How can an antibody grip a surface where acidic and basic side chains alternate, with aromatic and greasy groups close by? This site on 30S ribosomal protein S18 from Streptomyces poses that problem across both loops and helices. Every structure and shift in binding described here is a model's prediction, not an observation.

Target: MARRQTTKPLKPRPNPLDTARITYIDYKDTDLLRKFISDRGKIRSRRVTRVTARQQRQLAAAIKNAREMALLPHVGNR

Starting antibody Fv: VH: QVQLQQSGGGSVKPGGSLKLSCSASGFPVSEYLMSWVRQTPEKRLEWVASMNVKGGTYYPDTVKGRFTISRDTVKNIVYLQMSSLRSEDTAMYYCVRLSVNISYWGQGTTVTVSS VL: DVLLTQTPLSLPVSLGEQASISCRSSQSLVDSNGITYLEWYLQKPGQSPKLLIYKASNRASGVPDRFSGSGSGTDFTLKISRVEAEDLGIYYCFQWNGKWLTFGGGTKLEIK

The predicted pose of the binder on its target:
């Protein structure tokens, strides 16, 4: 008997931006942006963040803009 | 819990100097834009200094060259060094951390510059 | 530099009436993504200023829905639909970026 459905399926990990109903990723919202940046300052991969490809590009653009405006530090040891 | 506790201030004669302190708790001062804003006796709010996350400093022309913002990231304190004080610098001085949907203000420190 | 001009400077009102405060910016406050960065603050007597409205129309946490912000570009309005005694104080419009912060001149809301 193949009871594959009796093992609990892994719940899909929710998209945190959709859960928070965030439609625009604001570069001034550095508290939000920090949730998508690792302890070493790298932008987390989509495998970890579970956001869409479009949202990942928006996050990257917002994080870049926040760094250019000096609202976030640059990557690396400072 | 984010808090900004201010100290310093007082009365000085024109030409004098004062150093204000802003002790932050609940966040590292190096990770946020930190600003000083003053409120004149006429109740106008005026920006006087900012330090960004990279340590860059900005001042309006009214205080440039006389005021210096600095920080001690170990003690988690932001300072405002004020020199060559004028009567128009008389105000309540606030330490401020800005965020997009919330802001944190210290309790205010009075500076009086009079003959 | 961005200049913010508030009108009126003083606004006497009866409790329960609507109040309306205007703020004009010398430059557009809309960024390239269509977001308007204008804030409103209330300073009650004896207190530090408190954020009421951000991004022109969003209420900060804990702000009653009788406060509403509107406008875009250069012309902005704060409305209080039914003024209560706790709403009295000085209102400021405000903008900030990574370099400059600018406040309006303030509007004192007071009882007739």

H: and L: mark the binder's heavy and light chains, each numbered sequentially; unprefixed residues belong to the target. Each mutant is compared with the parent sequence, the best design so far.

## Methionine at H:52

In CDR-H2, H:Asn52 rests against Ala70. What happens with H:Asn52Met? Computed binding goes down. The mutant has no reliable pose, so poor accommodation of the longer side chain is only a guess.

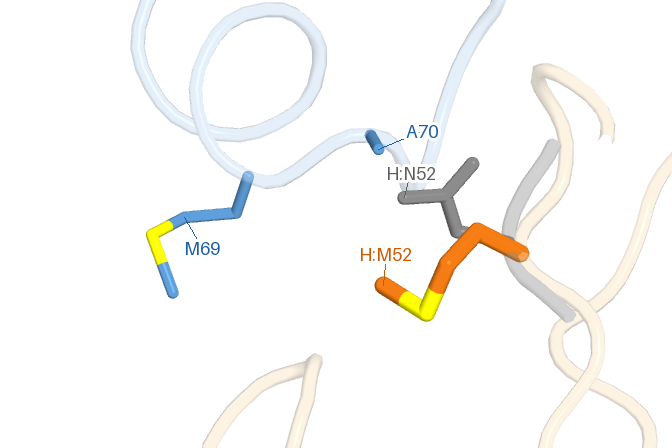
H:Asn52Met near Met69 and Ala70, with the old side chain gray, the new one orange and target residues blue. In every panel, a dashed line is a polar contact in that particular model; only those that persist from model to model count as bonds in the text.

## Proline at H:53

H:Val53 forms a backbone-to-backbone hydrogen bond with Ala70 and lies along Ala70 through Pro73. How does H:Val53Pro fare? Computed binding is about the same, and the parent stays. Proline lacks an amide hydrogen and keeps only the Leu71 contact, but new packing elsewhere, on Arg34, Met69 and Leu71, may compensate.

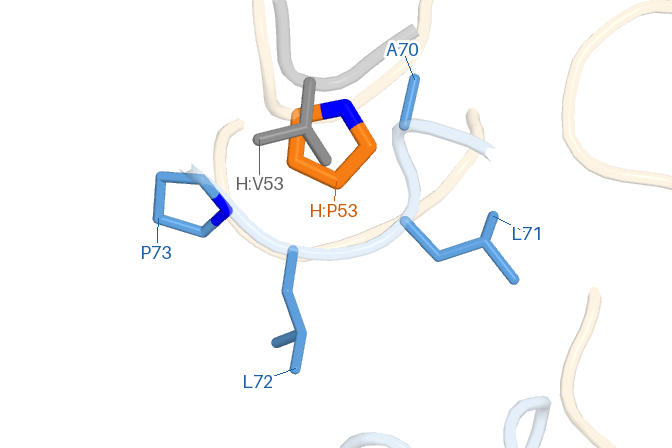
H:Val53Pro with Ala70, Leu71, Leu72 and Pro73.

## Changes in three loops

H:Glu31 bonds to Arg34 through its backbone, H:Ser99 grazes Asp31, and L:Ile35 leans on Tyr24. What does H:Glu31Tyr/H:Ser99Arg/L:Ile35Leu do? The set is computed to be neutral and is not kept. H:Arg99 forms salt bridges with Asp29 and Asp31, H:Tyr31 adds packing on Arg34, and L:Leu35 reaches Asp26. However, H:Tyr32 loses Arg34 and H:Val53 loses packing on Ala70, so gains and losses may cancel.

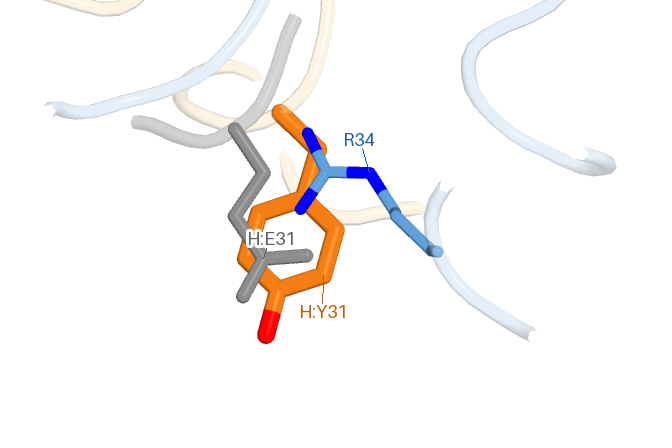
H:Glu31Tyr beside Arg34.

## Asparagine at L:35

L:Ile35, in CDR-L1, offers Tyr24 a hydrocarbon surface. What follows from the polar change L:Ile35Asn? Computed binding hardly moves, leaving the parent in place. Asparagine still touches Tyr24, suggesting that this contact need not be hydrophobic.

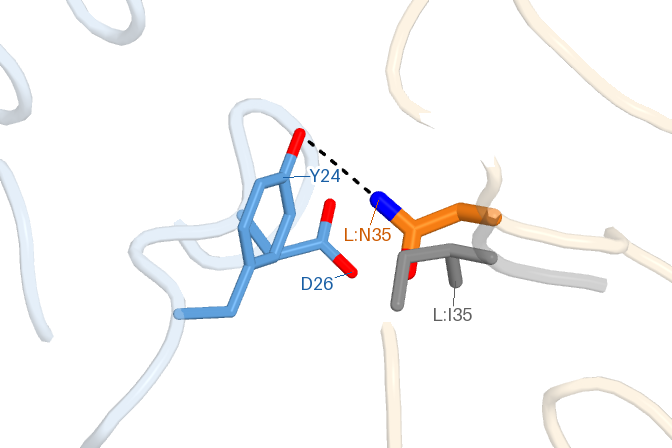
L:Ile35Asn near Tyr24 and Asp26.

## Rearranging charges

H:Glu31 has its backbone bond to Arg34, H:Asn101 in CDR-H3 has no lasting contact, and L:Lys55 in CDR-L2 pairs with Asp26. Where does H:Glu31Asp/H:Asn101Lys/L:Lys55Arg lead? This is a better predicted binder and becomes the parent sequence. The Arg34 and Asp26 interactions persist, and H:Lys101 adds a salt bridge with Asp29. That charge pair is a plausible cause, though the three changes cannot be credited separately.

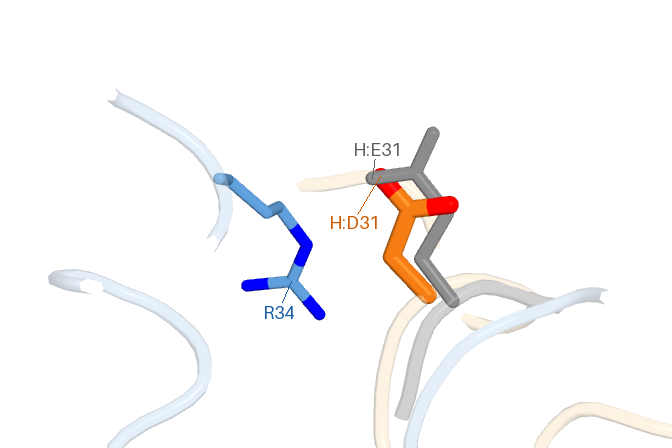
H:Glu31Asp next to Arg34.

## Arginine at H:54

H:Lys54 touches Ala70 and hydrogen-bonds to His74 and the Arg67 backbone. Does H:Lys54Arg make a difference? Computed binding is essentially level, so lysine stays. Arginine makes the same contacts, as might be expected of another long, positive hydrogen-bond donor.

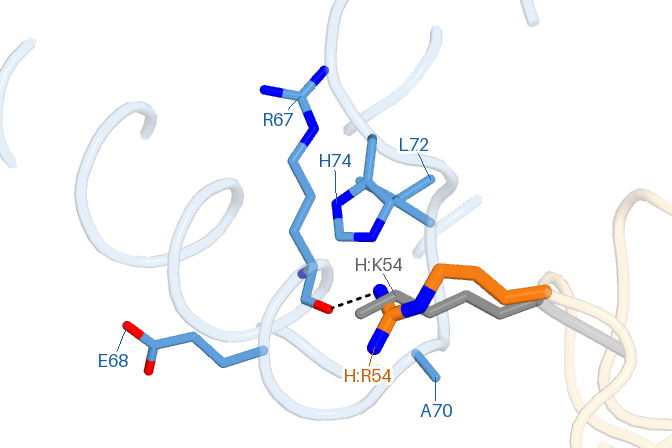
H:Lys54Arg among Arg67, Glu68, Ala70, Leu72 and His74.

## Leucine at H:100

H:Val100 sits against Lys28 and Asp29. What comes of adding a carbon with H:Val100Leu? Computed binding goes up, and leucine is carried forward. It also reaches Asp26. Even charged residues have nonpolar stretches, and the longer side chain probably covers these better.

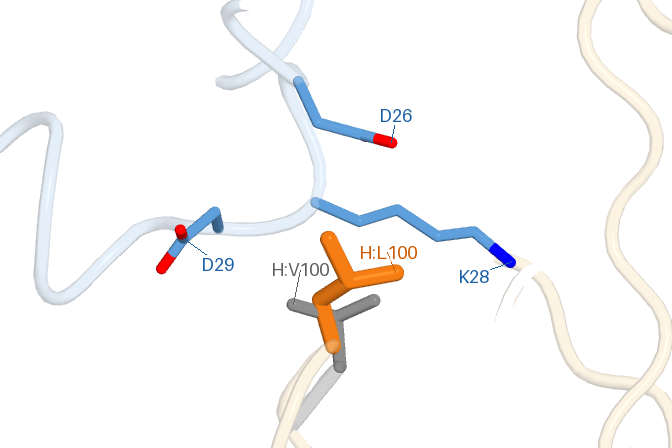
H:Val100Leu with Asp26, Lys28 and Asp29.

## Revisiting the heavy chain

H:Asp31 bonds to Arg34, H:Leu100 covers Asp26, Lys28 and Asp29, and H:Lys101 pairs with Asp29. How does H:Asp31Glu/H:Leu100Val/H:Lys101Asn, which restores the starting heavy chain, compare? It is a much poorer predicted binder. The Arg34 bond survives and valine touches the same three residues here, but H:Asn101 leaves Asp29 without that salt bridge. This loss likely contributes, perhaps alongside valine's smaller surface.

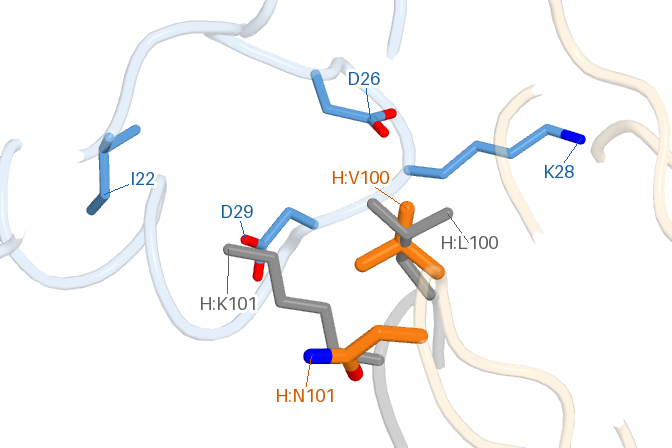
H:Leu100Val/H:Lys101Asn near Ile22, Asp26, Lys28 and Asp29.

## Lysine at H:31

H:Asp31, in CDR-H1, meets Arg34 through its main chain. Does reversing the charge with H:Asp31Lys matter? The change is computed to be unfavorable. The backbone bond remains, and H:Leu33 and H:Leu100 even gain contacts. The likely cost is electrostatic, since a positive side chain replaces a negative one near an arginine.

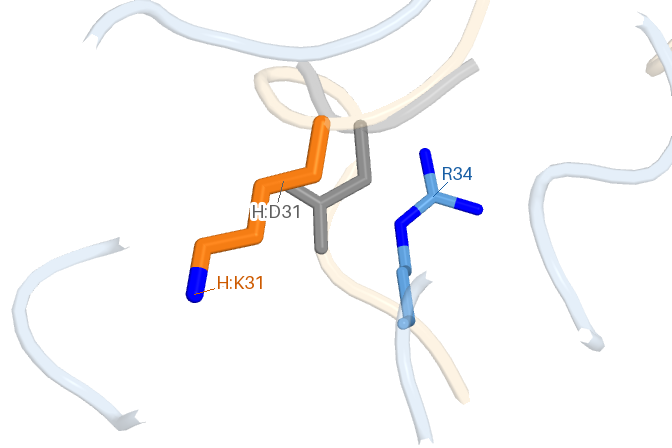
H:Asp31Lys beside Arg34.

## Proline, threonine and isoleucine

H:Tyr32 hydrogen-bonds to Asp31 and Arg34, H:Ser99 brushes Lys28, Thr30 and Asp31, and L:Arg55 pairs with Asp26. What is the effect of H:Tyr32Pro/H:Ser99Thr/L:Arg55Ile? Computed binding goes down sharply. Proline makes no stable contact, and isoleucine only skims Asp26. H:Thr99 packs on Asp31 and H:Asp31 gains a salt bridge with Arg34, but these apparently cannot offset the lost polar interactions. No single change can be blamed.

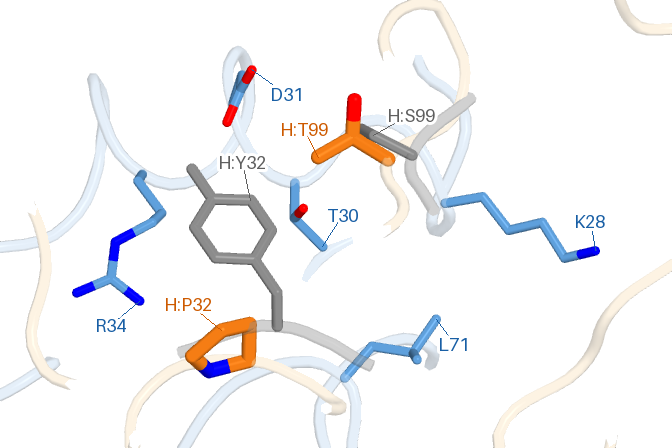
H:Tyr32Pro/H:Ser99Thr with Lys28, Thr30, Asp31, Arg34 and Leu71.

## Histidine at L:37

L:Tyr37 hydrogen-bonds to Asp26 and lies across Asp26, Tyr27 and Lys28. How does a different ring, L:Tyr37His, perform? The mutant is a far poorer predicted binder. Histidine keeps Tyr27 and Lys28 but loses Asp26, probably because it lacks the reach of tyrosine's hydroxyl. L:Asp31 also ends up near the like-charged Asp26, and H:Tyr32 loses Arg34.

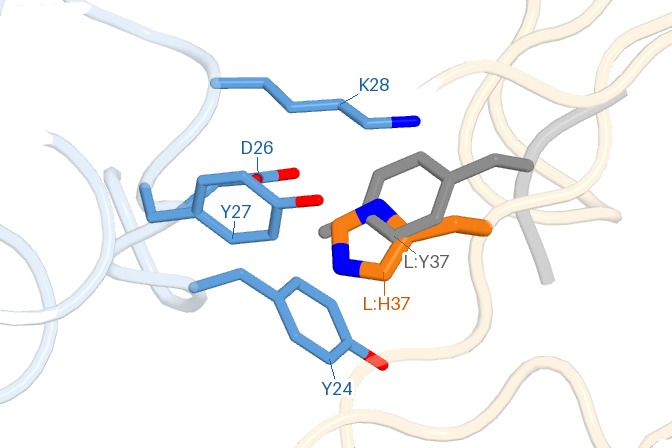
L:Tyr37His with Tyr24, Asp26, Tyr27 and Lys28.

## Valine at L:35

L:Ile35 still rests on Tyr24. What about trimming it with L:Ile35Val? The change is computed to be about neutral and is set aside. Valine keeps the contact, as asparagine and leucine did, so exact shape seems to matter little here.

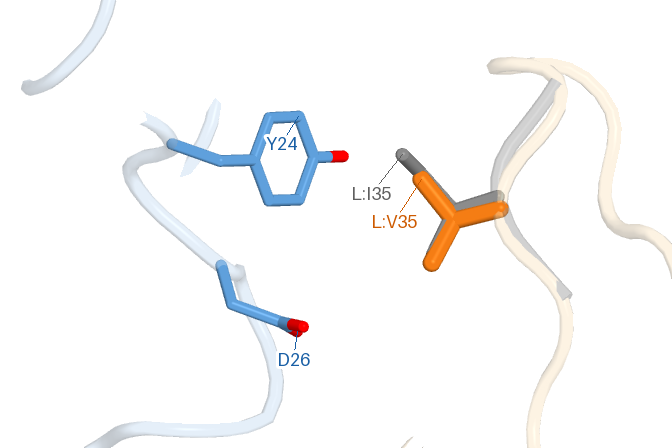
L:Ile35Val near Tyr24 and Asp26.

## Asparagine at H:32

H:Tyr32 packs on Arg34 and hydrogen-bonds to both it and Asp31. What does H:Tyr32Asn bring? Computed binding goes up, making this the parent sequence. Asparagine keeps only the Arg34 hydrogen bond, while H:Asp31 gains packing on Pro73 and H:Leu33 on Leu71. A small polar residue may let the loop settle differently, which proline's rigid, nonpolar ring might not. Still, the contacts do not fully explain the gain: H:Lys54 loses Arg67 and His74, and H:Arg97 comes near the like-charged Arg34.

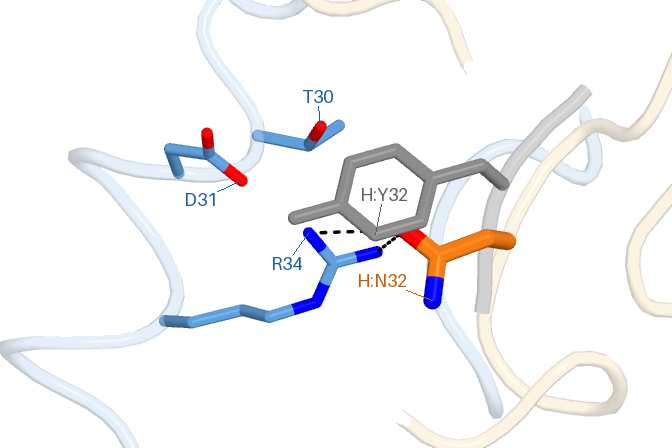
H:Tyr32Asn with Thr30, Asp31 and Arg34.

## Proline at H:97

At the base of CDR-H3, H:Arg97 forms a salt bridge with Asp31 but also lies close to Arg34. How does H:Arg97Pro turn out? It is computed to be strongly unfavorable, and no dependable pose emerges. Proline cannot pair with Asp31 and may also distort the loop.

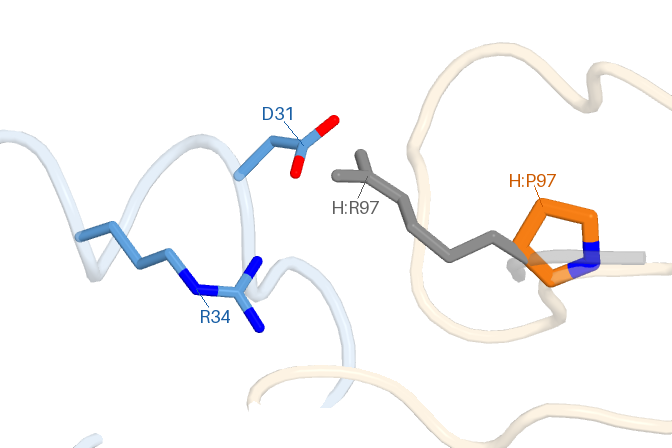
H:Arg97Pro overlaid on the parent's pose, with Asp31 and Arg34.

## Lysine, isoleucine and glutamate

H:Arg97 pairs with Asp31, and L:Arg55 with Asp26. In CDR-L3, L:Trp96 packs on Lys28 and Leu71 and bonds to Lys28 through its backbone. What results from H:Arg97Lys/L:Arg55Ile/L:Trp96Glu? Computed binding drops steeply. With no trustworthy pose, the cause is uncertain. Lysine retains its charge, but isoleucine cannot form a salt bridge, and glutamate lacks tryptophan's broad face.

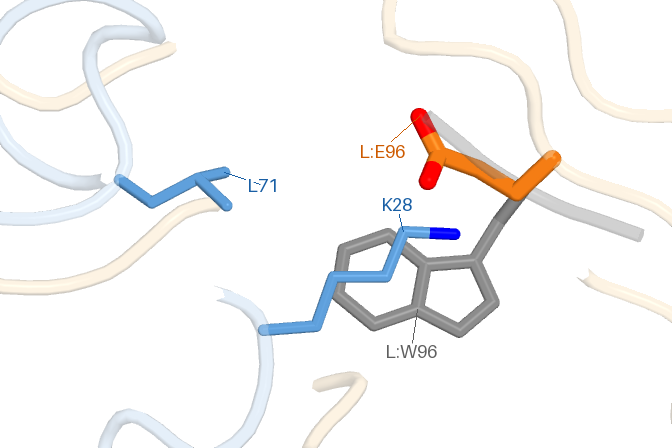
L:Trp96Glu overlaid on the parent's pose, with Lys28 and Leu71.

## What the site asks for

The best design carries H:Glu31Asp/H:Tyr32Asn/H:Val100Leu/H:Asn101Lys/L:Lys55Arg. It is a far better predicted binder than the start, with a confidently modelled interface.

Its sequence: VH: QVQLQQSGGGSVKPGGSLKLSCSASGFPVSDNLMSWVRQTPEKRLEWVASMNVKGGTYYPDTVKGRFTISRDTVKNIVYLQMSSLRSEDTAMYYCVRLSLKISYWGQGTTVTVSS VL: DVLLTQTPLSLPVSLGEQASISCRSSQSLVDSNGITYLEWYLQKPGQSPKLLIYRASNRASGVPDRFSGSGSGTDFTLKISRVEAEDLGIYYCFQWNGKWLTFGGGTKLEIK

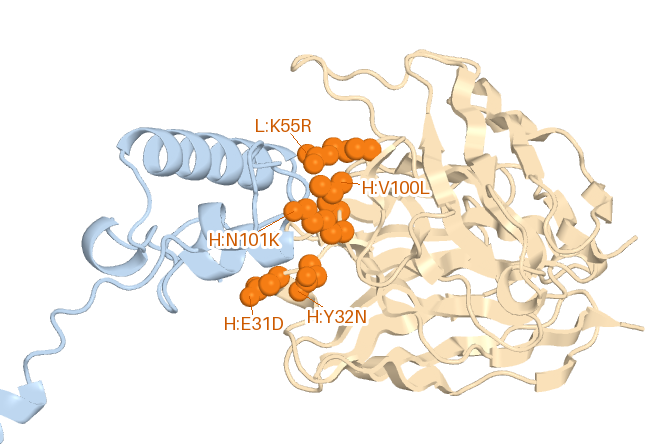
The whole final complex, with the target pale blue, the binder pale orange and side chains that differ from the start as orange spheres.

The predictions favor meeting the target's aspartates with positive side chains: L:Arg55 at Asp26, H:Lys101 at Asp29 and H:Arg97 at Asp31. Around Lys28 they favor broad packing from H:Leu100, L:Trp96 and L:Tyr37, which also hydrogen-bonds to Asp26. Near Arg34 they favor a small polar H:Asn32 and an acidic H:Asp31, which pairs with Arg78 in the final model. H:Asn52, H:Val53 and H:Leu33 cover the Ala70 to Pro73 stretch, while L:35, H:53 and H:54 tolerate the alternatives tried.

The predictions disfavor lysine at H:31, methionine at H:52, proline at H:97, histidine at L:37, and combinations that remove the positive partners of Asp26 or Asp29.